Editing a minibinder against a bacterial HocA family protein

The target is a bacterial protein of the Immunity 26/phosphotriesterase HocA family, or possibly one domain of it. Its binding site spans loops, strands and helices, mixing hydrophobic side chains with acidic ones and exposed backbone.

Target sequence: MSKKQRRTIGSIFKLPVDDYFVHGQILDDTEIVVFDTKGRKIEDPGEIVLQPILFRVSANSDAILDGHWLKIGKAKISKELSKPIPRYIQDALSPDKYEIYERGVTRKATRDECLGLECVAVWAVNHVTDRVRDHYNGVPNVWLQQCTLQC

The starting design is a helical minibinder of 70 residues: MSKEEKIFKAIQKYYPDLYENIEISFSQMFDLFRKAGKRLGYSSDELYDALFSDEVKSVVEELIEELKSR

Here is the predicted structure of the unmutated complex.
């Protein structure tokens, strides 16, 4: 069902995955956080945001705007989730060169500074769904493997 | 729409097979658009205004072929 929604910071949404769903929260910029709520009978936004965090990504804004993830309420964003999360960029032609990216600003960085970071990406709805599914199935997510800098 | 989202929308629209086949990483694709802008002499703002142009797409295609030939 396609239902138009506004992207309101702090809104709690349902993210459907196969025959279940999880919850997330709209953050600043294009970011969202996904909570570990599979199989939990929780509908109170204030309780949802206390659940463990699965991951935090930038996601296509149409996930909310076009109603793929339906809003069910609003909750305060924690101070930790209000802070930007760094991402890396690896130079395509000089693969030994890296930058750290935060909210449109880049700086030169070493490979060591980028270890464990995810690369700059904006995730499509289906790829976020895949990441949640892979988590609960206990298998690696190929998009995350490609995006995360490993030793 | 943020600059990152515009670039990833272009990747999703013009290179769905690469995105699905994982032949070129997300980091490489993101950077190839930045390099295409530099090769065309665009400022950052000019690149983001032109992301869906034939000129940018053509240079990105050249860069992809260069990477595949390495």
């Amino acid at each position: 069902m396609s239902k138009k929604q506004r992207r309101t910071i702090g809104s709690i949404f349902k993210l459907p995955v196969d025959d279940y769903f999880v919850h997330g929260q709209i953050l600043d910029d294009t970011e969202i956080v996904v909570f570990d709520t599979k199989g939990r009978k929780i509908e109170d936004p204030g309780e949802i945001v206390l659940q463990p965090i699965l991951f935090r990504v930038s996601a296509n804004s149409d996930a909310i705007l076009d109603g793929h993830w339906l809003k069910i309420g609003k909750a305060k964003i924690s101070k930790e989730l209000s802070k930007p999360i760094p991402r890396y960029i690896q130079d395509a032609l000089s693969p030994d060169k890296y930058e750290i990216y935060e909210r449109g600003v880049t700086r030169k960085a070493t490979r060591d500074e980028c270890l464990g970071l995810e690369c700059v990406a904006v995730w499509a709805v289906n790829h976020v769904t895949d990441r949640v599914r892979d988590h609960y199935n206990g298998v690696p997510n190929v998009w995350l493997q490609q995006c995360t800098l490993q030793c | 729409m943020s600059k990152e989202e515009k670039i990833f929308k272009a990747i999703q629209k013009y290179y769905p097979d690469l995105y699905e086949n994982i032949e070129i990483s997300f980091s490489q694709m993101f950077d190839l658009f930045r390099k295409a802008g530099k090769r065309l002499g665009y400022s950052s703002d000019e690149l983001y205004d032109a992301l869906f142009s034939d000129e940018v797409k053509s240079v990105v295609e050249e860069l992809i072929e260069e990477l595949k030939s390495r």

All structures and binding changes here come from a computational model, and none is measured. Each variant applies its edits to the binder and is compared with the best design so far.

Do Lys35Pro and Leu67Met leave the binder's affinity intact? No, predicted affinity drops sharply. In the starting design, Lys35 forms a salt bridge with the target's Asp91 and rests against its Leu93, while binder Leu67 only grazes that loop. The variant cannot be placed reliably on the target. Proline removes the charge and may disrupt the second helix, though its effect cannot be separated from that of Leu67Met.

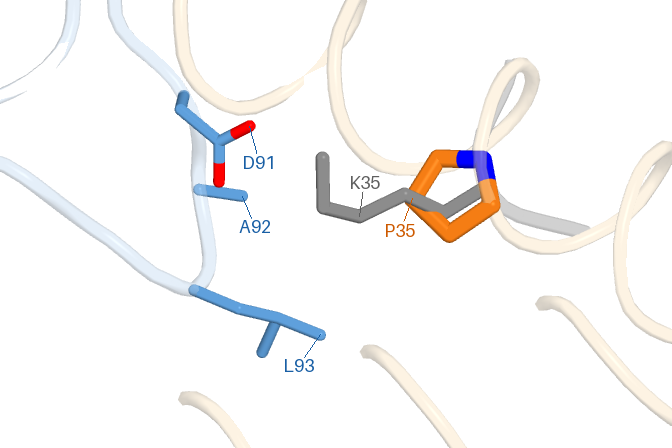
Lys35Pro overlaid on the earlier design's pose, with the old side chain in gray, the new one in orange and target residues Asp91, Ala92 and Leu93 in blue. Here and below, any dashes link polar atoms that lie close in one sampled model; some don't hold up in repeat predictions, and the text doesn't count them.

Do Tyr19Ala and Phe30Ile reduce affinity for the target? Yes, computed affinity falls a long way, and no dependable pose emerges. The original Tyr19 lies against target His127, and Phe30 against target Ile89 and Val120. Both edits replace an aromatic ring with something smaller, which probably leaves gaps in the interface.

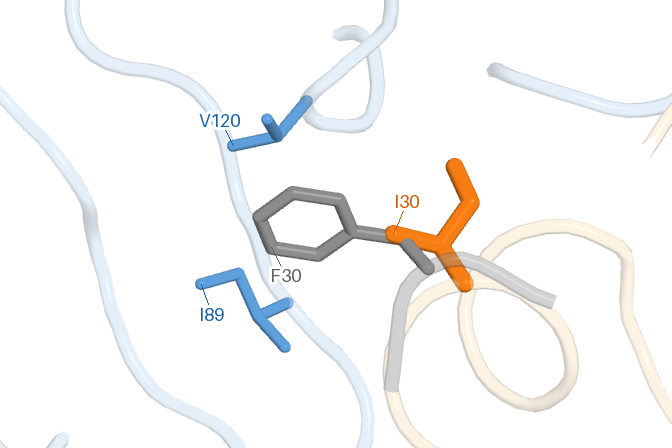
Phe30Ile beside target residues Ile89 and Val120.

Could Ile22Leu and Ser27Gln boost binding? Yes, binding is predicted to improve, and both edits are carried forward. Gln27 keeps serine's hydrogen bond to the backbone of target Gln90 and its contact with target Cys119, and now also packs against Gln90. Binder position 22 stays at the fringe, while Leu67 settles onto target Leu93. Glutamine's longer reach is a plausible explanation, but the edits are not tested apart.

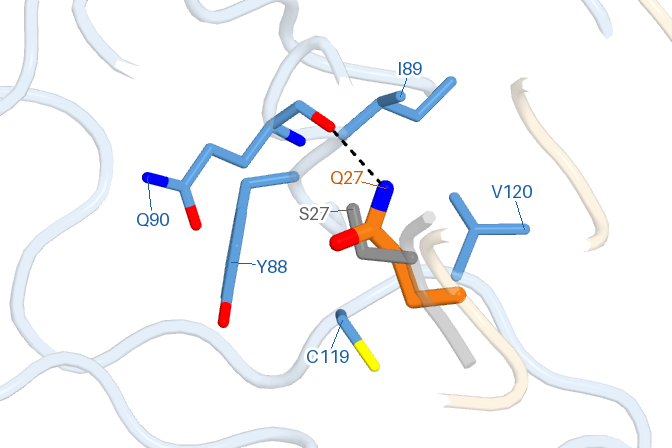
Ser27Gln with target residues Ile89, Gln90, Cys119 and Val120.

How does Phe8Met rate as a change to binding? Beneficial, the model predicts, so it joins the best design so far. Phe8 touches target Val120, Ala121 and Val122, whereas methionine keeps only Val122. However, the binder's Phe26 gains target Val120 and Val122, and its Gln27 gains Val120. This rearrangement may outweigh the lost contacts, which include binder Glu5 with target Val122 and binder Phe26 with target Trp143.

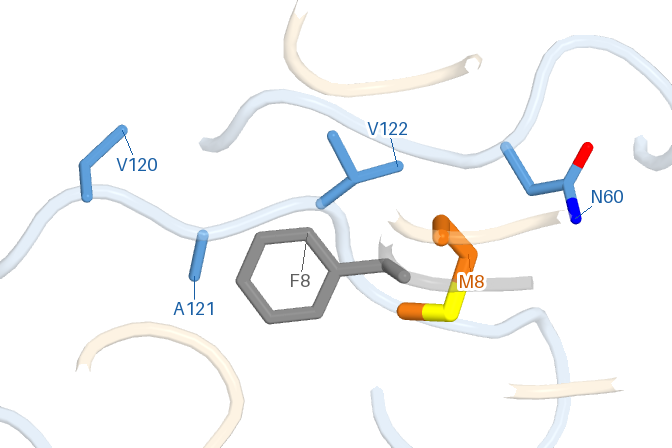
Phe8Met with target residues Asn60, Val120, Ala121 and Val122.

Does affinity survive Glu4Phe and Gln28Val? No, the modelled loss is large. Phenylalanine spreads over target Tyr101, Val120 and Val122 but cannot make glutamate's hydrogen bond to Tyr101. Binder position 28 only brushes target Ala92 either way. The missing hydrogen bond could be responsible, as could valine's poor fit to a helix.

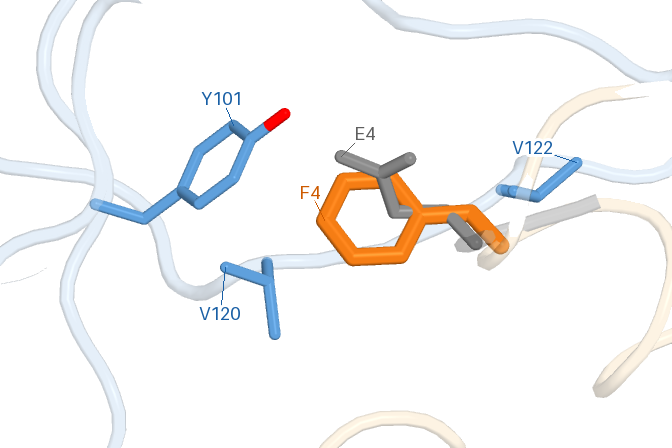
Glu4Phe beside target residues Tyr101, Val120 and Val122.

Does Phe26Asp reduce the binder's affinity? Yes, predicted affinity decreases steeply. The ring covers target Val120, Ala121 and Val122, while aspartate hardly reaches this patch. Binder Glu20 also loses its hydrogen bond to target His127, and Gln27 loses target Val120. A short, charged side chain that prefers water seems ill suited to this hydrophobic surface.

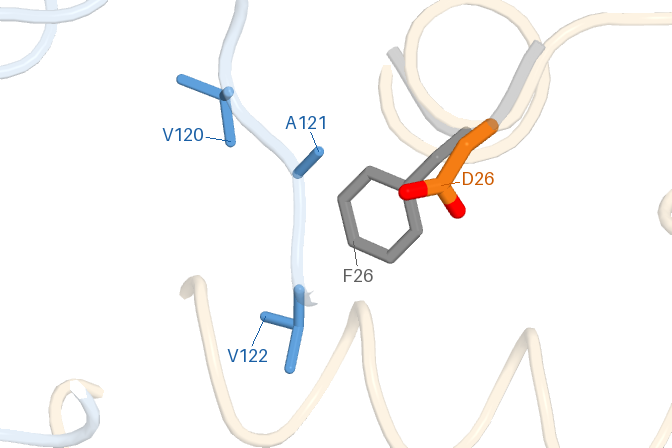
Phe26Asp with target residues Val120, Ala121 and Val122.

Could Phe26Asp paired with Leu67Phe boost binding? No, binding is expected to weaken. Asp26 holds only Ala121 of the target patch, and the bond to target His127 is again missing. Binder position 67 moves from target Leu93 to Ala92, Leu32 picks up target Leu93, and Arg70 bonds to the backbone of target Ala92. The loss is smaller than with Phe26Asp alone, suggesting that Phe67 partly compensates.

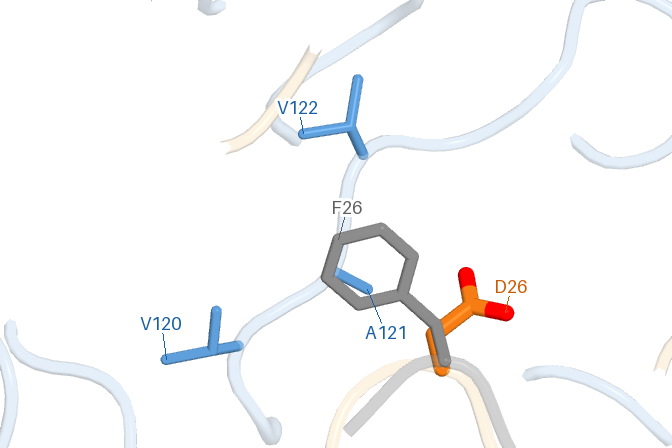
Phe26Asp in the paired variant, with target residues Val120, Ala121 and Val122.

How do Leu63Val and Arg70Phe rate? Harmful to predicted binding. Val63 sits more closely on target Leu93, and binder Glu20 gains target Trp143. Phe70 still touches target Leu93 but gives up arginine's hydrogen bond to its backbone. The added packing may not repay that polar loss.

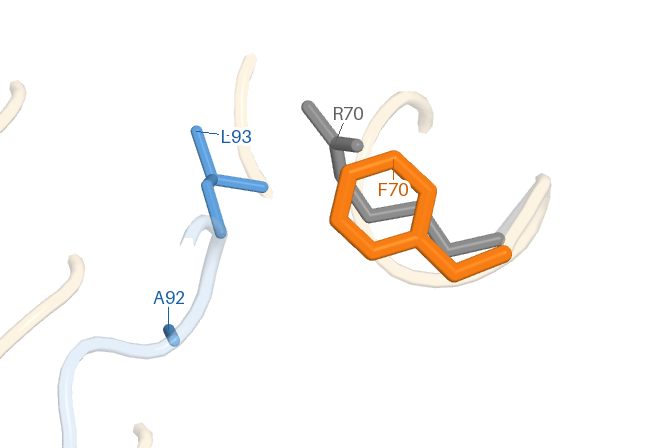
Arg70Phe beside target residues Ala92 and Leu93.

Do Met8Phe and Asp31Ser leave affinity intact? Yes, computed affinity is about the same, and the variant is not adopted. Phe8 adds target Asn60 to the Val122 contact. Ser31 keeps the hydrogen bond to the backbone of target Ala92 and removes a negative charge near target Asp91 and Glu99, but loses packing on target Ile89. The binder's Ser2 and Lys3 gain hydrogen bonds while its Glu20 loses its own, so gains and losses may cancel.

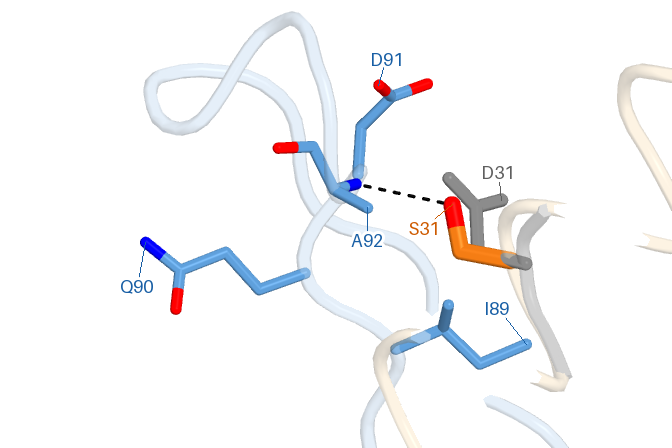
Asp31Ser with target residues Ile89, Gln90, Asp91 and Ala92.

Do Met8Phe and Ala10Val reduce affinity? No, predicted affinity increases, and this becomes the best design so far. Phe8 now meets target Asn60 and Ala124 as well as Val122. Binder Lys3 bonds to the backbone of target Gly104, although Glu4 moves near the like charge of target Asp29. Neither alanine nor valine at position 10 makes lasting contact with the target. Yet Val10 is all that separates this variant from the earlier Ile22Leu and Ser27Gln design, so it appears to help indirectly, perhaps by adjusting how the first helix sits.

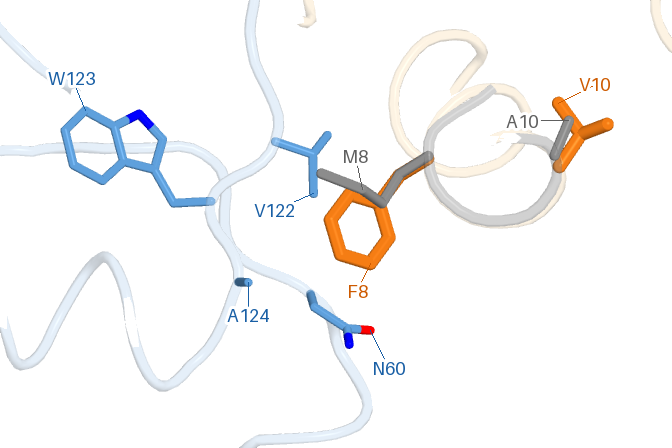
Met8Phe and Ala10Val with target residues Asn60, Val122, Trp123 and Ala124.

Could Ile24Gln and Phe26Tyr strengthen binding? No, modelled binding is far weaker, and the binder's placement becomes uncertain. Tyrosine adds a hydroxyl to the ring that covers target Val120, Ala121 and Val122, where it may be costly to bury. Ile24 only skims target Gln146 but could support the binder's own loop, so either edit may be responsible.

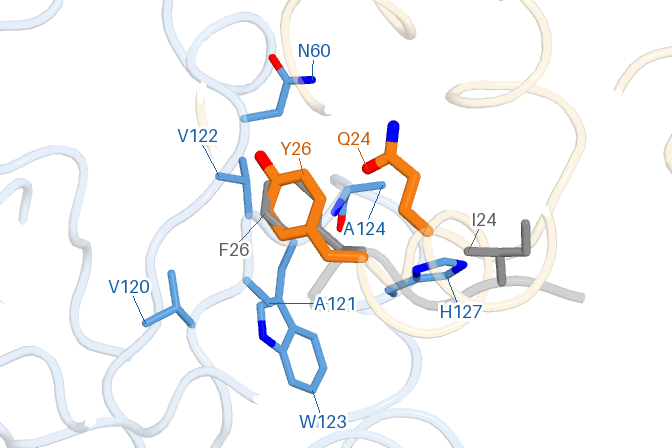
Phe26Tyr and Ile24Gln with target residues including Val120, Ala121 and Val122.

Where do Glu4Arg and Glu20Tyr leave binding? Weaker, according to the prediction. Arg4 replaces the repulsion from target Asp29 with a salt bridge and bonds to target Thr30, but loses the hydrogen bond to target Tyr101. Tyr20 trades a hydrogen bond to target His127 for packing, and binder Lys3 releases target Gly104. Those losses may outweigh the attractive new charge pair.

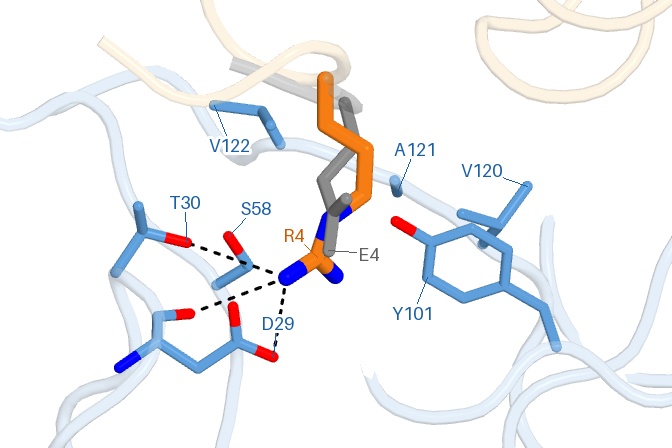
Glu4Arg with target residues Asp29, Thr30, Tyr101 and Val120.

Does Gln28Glu preserve affinity? No, predicted affinity drops heavily. Both side chains lie against target Ala92, but binder Lys3 loses target Gly104 and Glu4 shifts away from target Val122 and Asp29. Since the shape hardly changes, charge is the likely cause: the binder's Asp31 already sits near the target's acidic Asp91 and Glu99, and another acid may add repulsion.

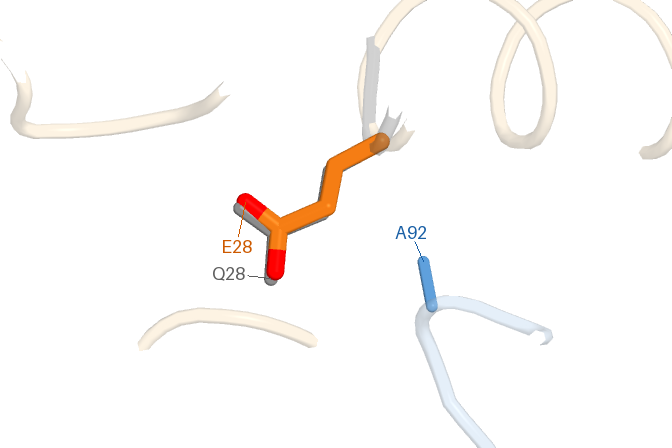
Gln28Glu beside target residue Ala92.

Do Leu63Ile and Arg70Leu lower affinity? Yes, computed affinity is much lower. Position 63 remains only lightly in touch with target Leu93, while Leu70 loses arginine's contact with it. The binder's Gln28 and Leu32 also come away from target Ala92, suggesting a wider loosening along this loop.

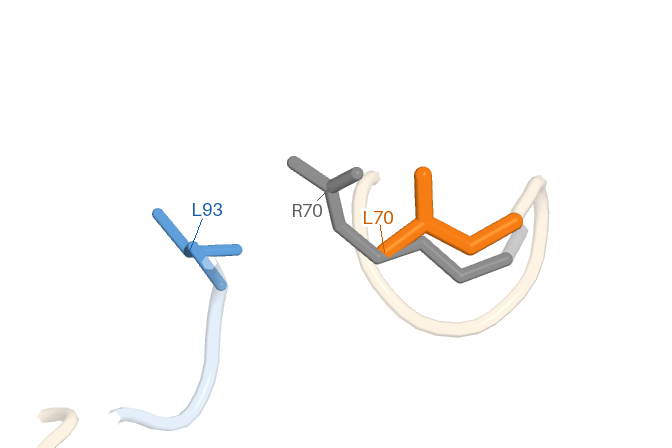
Arg70Leu beside target residue Leu93.

Could Gln12Asn and Leu67Tyr boost binding? No, binding is expected to stay level, so neither is kept. The shorter Asn12 loses a faint contact with target Asn60. Tyr67 shifts from target Leu93 to Ala92 while binder Leu32 takes up Leu93, which may leave the loop about equally well covered.

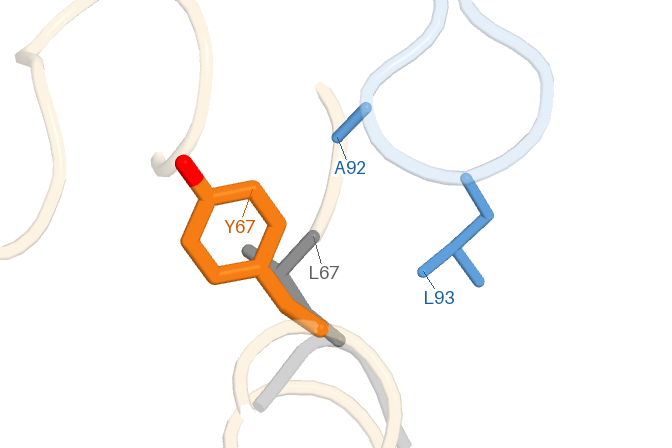
Leu67Tyr with target residues Ala92 and Leu93.

How does Arg34Phe rate as a change to binding? Harmful, in the model. Arginine lays its chain against target Ile89 and forms a salt bridge with target Glu99. Phenylalanine finds no stable contact, and binder Lys3 loses its bond to target Gly104. This acidic part of the site seems to favor a long, positive side chain.

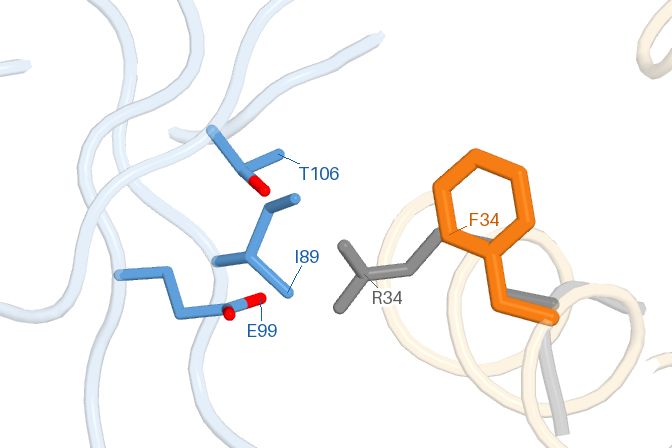
Arg34Phe with target residues Ile89, Glu99 and Thr106.

Do Asp31Glu and Arg34Met leave affinity intact? No, predicted affinity drops. Glu31 keeps the bond to the backbone of target Ala92 but remains near the negative charge of target Asp91. Met34 loses both target Ile89 and the salt bridge to Glu99, and binder Lys3 and Gln28 lose contacts too. This fits the previous variant's case for arginine, though Glu31 may contribute.

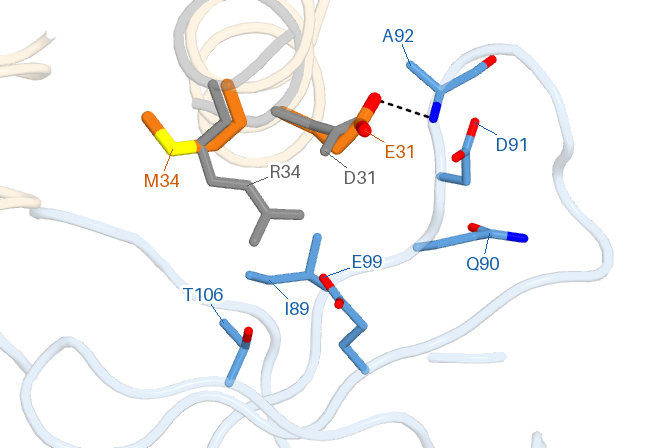
Asp31Glu and Arg34Met with target residues Ile89, Asp91, Ala92 and Glu99.

Do Glu4Val and Gln28Val reduce affinity? Yes, modelled affinity decreases. Val4 escapes the repulsion from target Asp29 and still touches target Tyr101, but loses the hydrogen bond to it and the contact with target Val122. Val28 withdraws from target Ala92, and the binder's Gln27 and Phe30 lose some packing. Short, branched side chains may both lack reach and strain these helices.

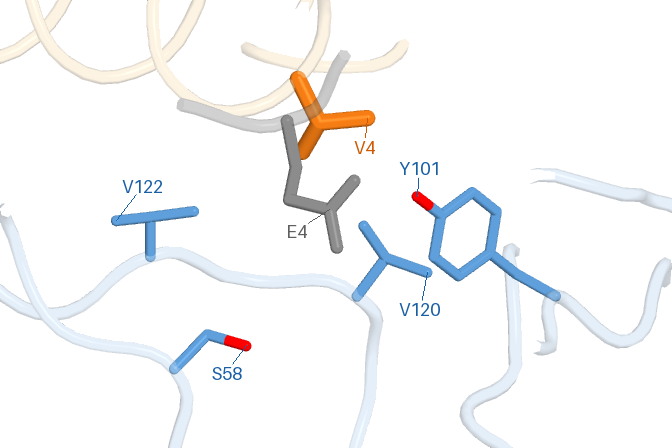
Glu4Val with target residues Ser58, Tyr101, Val120 and Val122.

Could Leu32Thr and Arg70Tyr improve binding? No, predicted binding is far weaker. Leu32 rests on target Ala92 and Arg70 on target Leu93, and neither replacement holds a contact. Hydrogen bonds to target Gly104 and His127 also disappear, so the disturbance seems to spread across the interface.

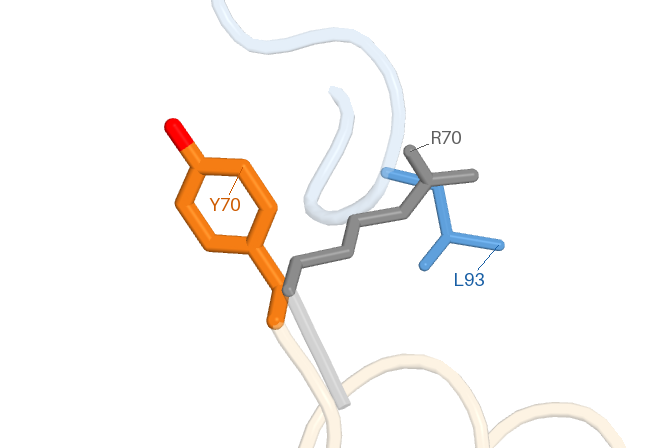
Arg70Tyr beside target residue Leu93.

The best design overall comes from the Met8Phe and Ala10Val variant. With its original Phe8 restored, it differs from the start by Ala10Val, Ile22Leu and Ser27Gln. It is predicted to bind far better than the starting design, and its interface is modelled with confidence.

Final sequence: MSKEEKIFKVIQKYYPDLYENLEISFQQMFDLFRKAGKRLGYSSDELYDALFSDEVKSVVEELIEELKSR

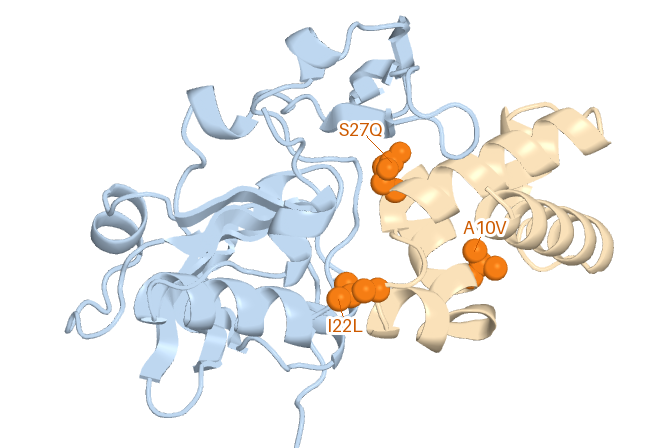
The final complex, with the target in pale blue, the binder in pale orange and the side chains changed by Ala10Val, Ile22Leu and Ser27Gln as orange spheres.

The predictions favor a hydrophobic center, with the binder's Phe26 covering target Val120, Ala121 and Val122, its Phe30 on target Ile89, Tyr101 and Val120, and phenylalanine or methionine at position 8 against target Val122. Valine at binder position 10 appears to help from outside the interface.

Around that center, they favor side chains that both pack and make polar bonds: binder Gln27 with the backbone of target Gln90, Glu4 with target Tyr101, and Arg34 and Lys35 with target Glu99 and Asp91. The target's Ala92 and Leu93 are well served by a neutral Gln28, a hydrophobic Leu32 and a long Arg70 on the binder, while positions 31 and 67 appear to allow some variety.

The clearest things to avoid in these predictions are a negative charge at binder position 26 or 28 and the loss of arginine at 34. Paired edits also caution, less directly, against proline in the second helix, smaller side chains at 19 and 30, and replacing Glu4 or Arg70.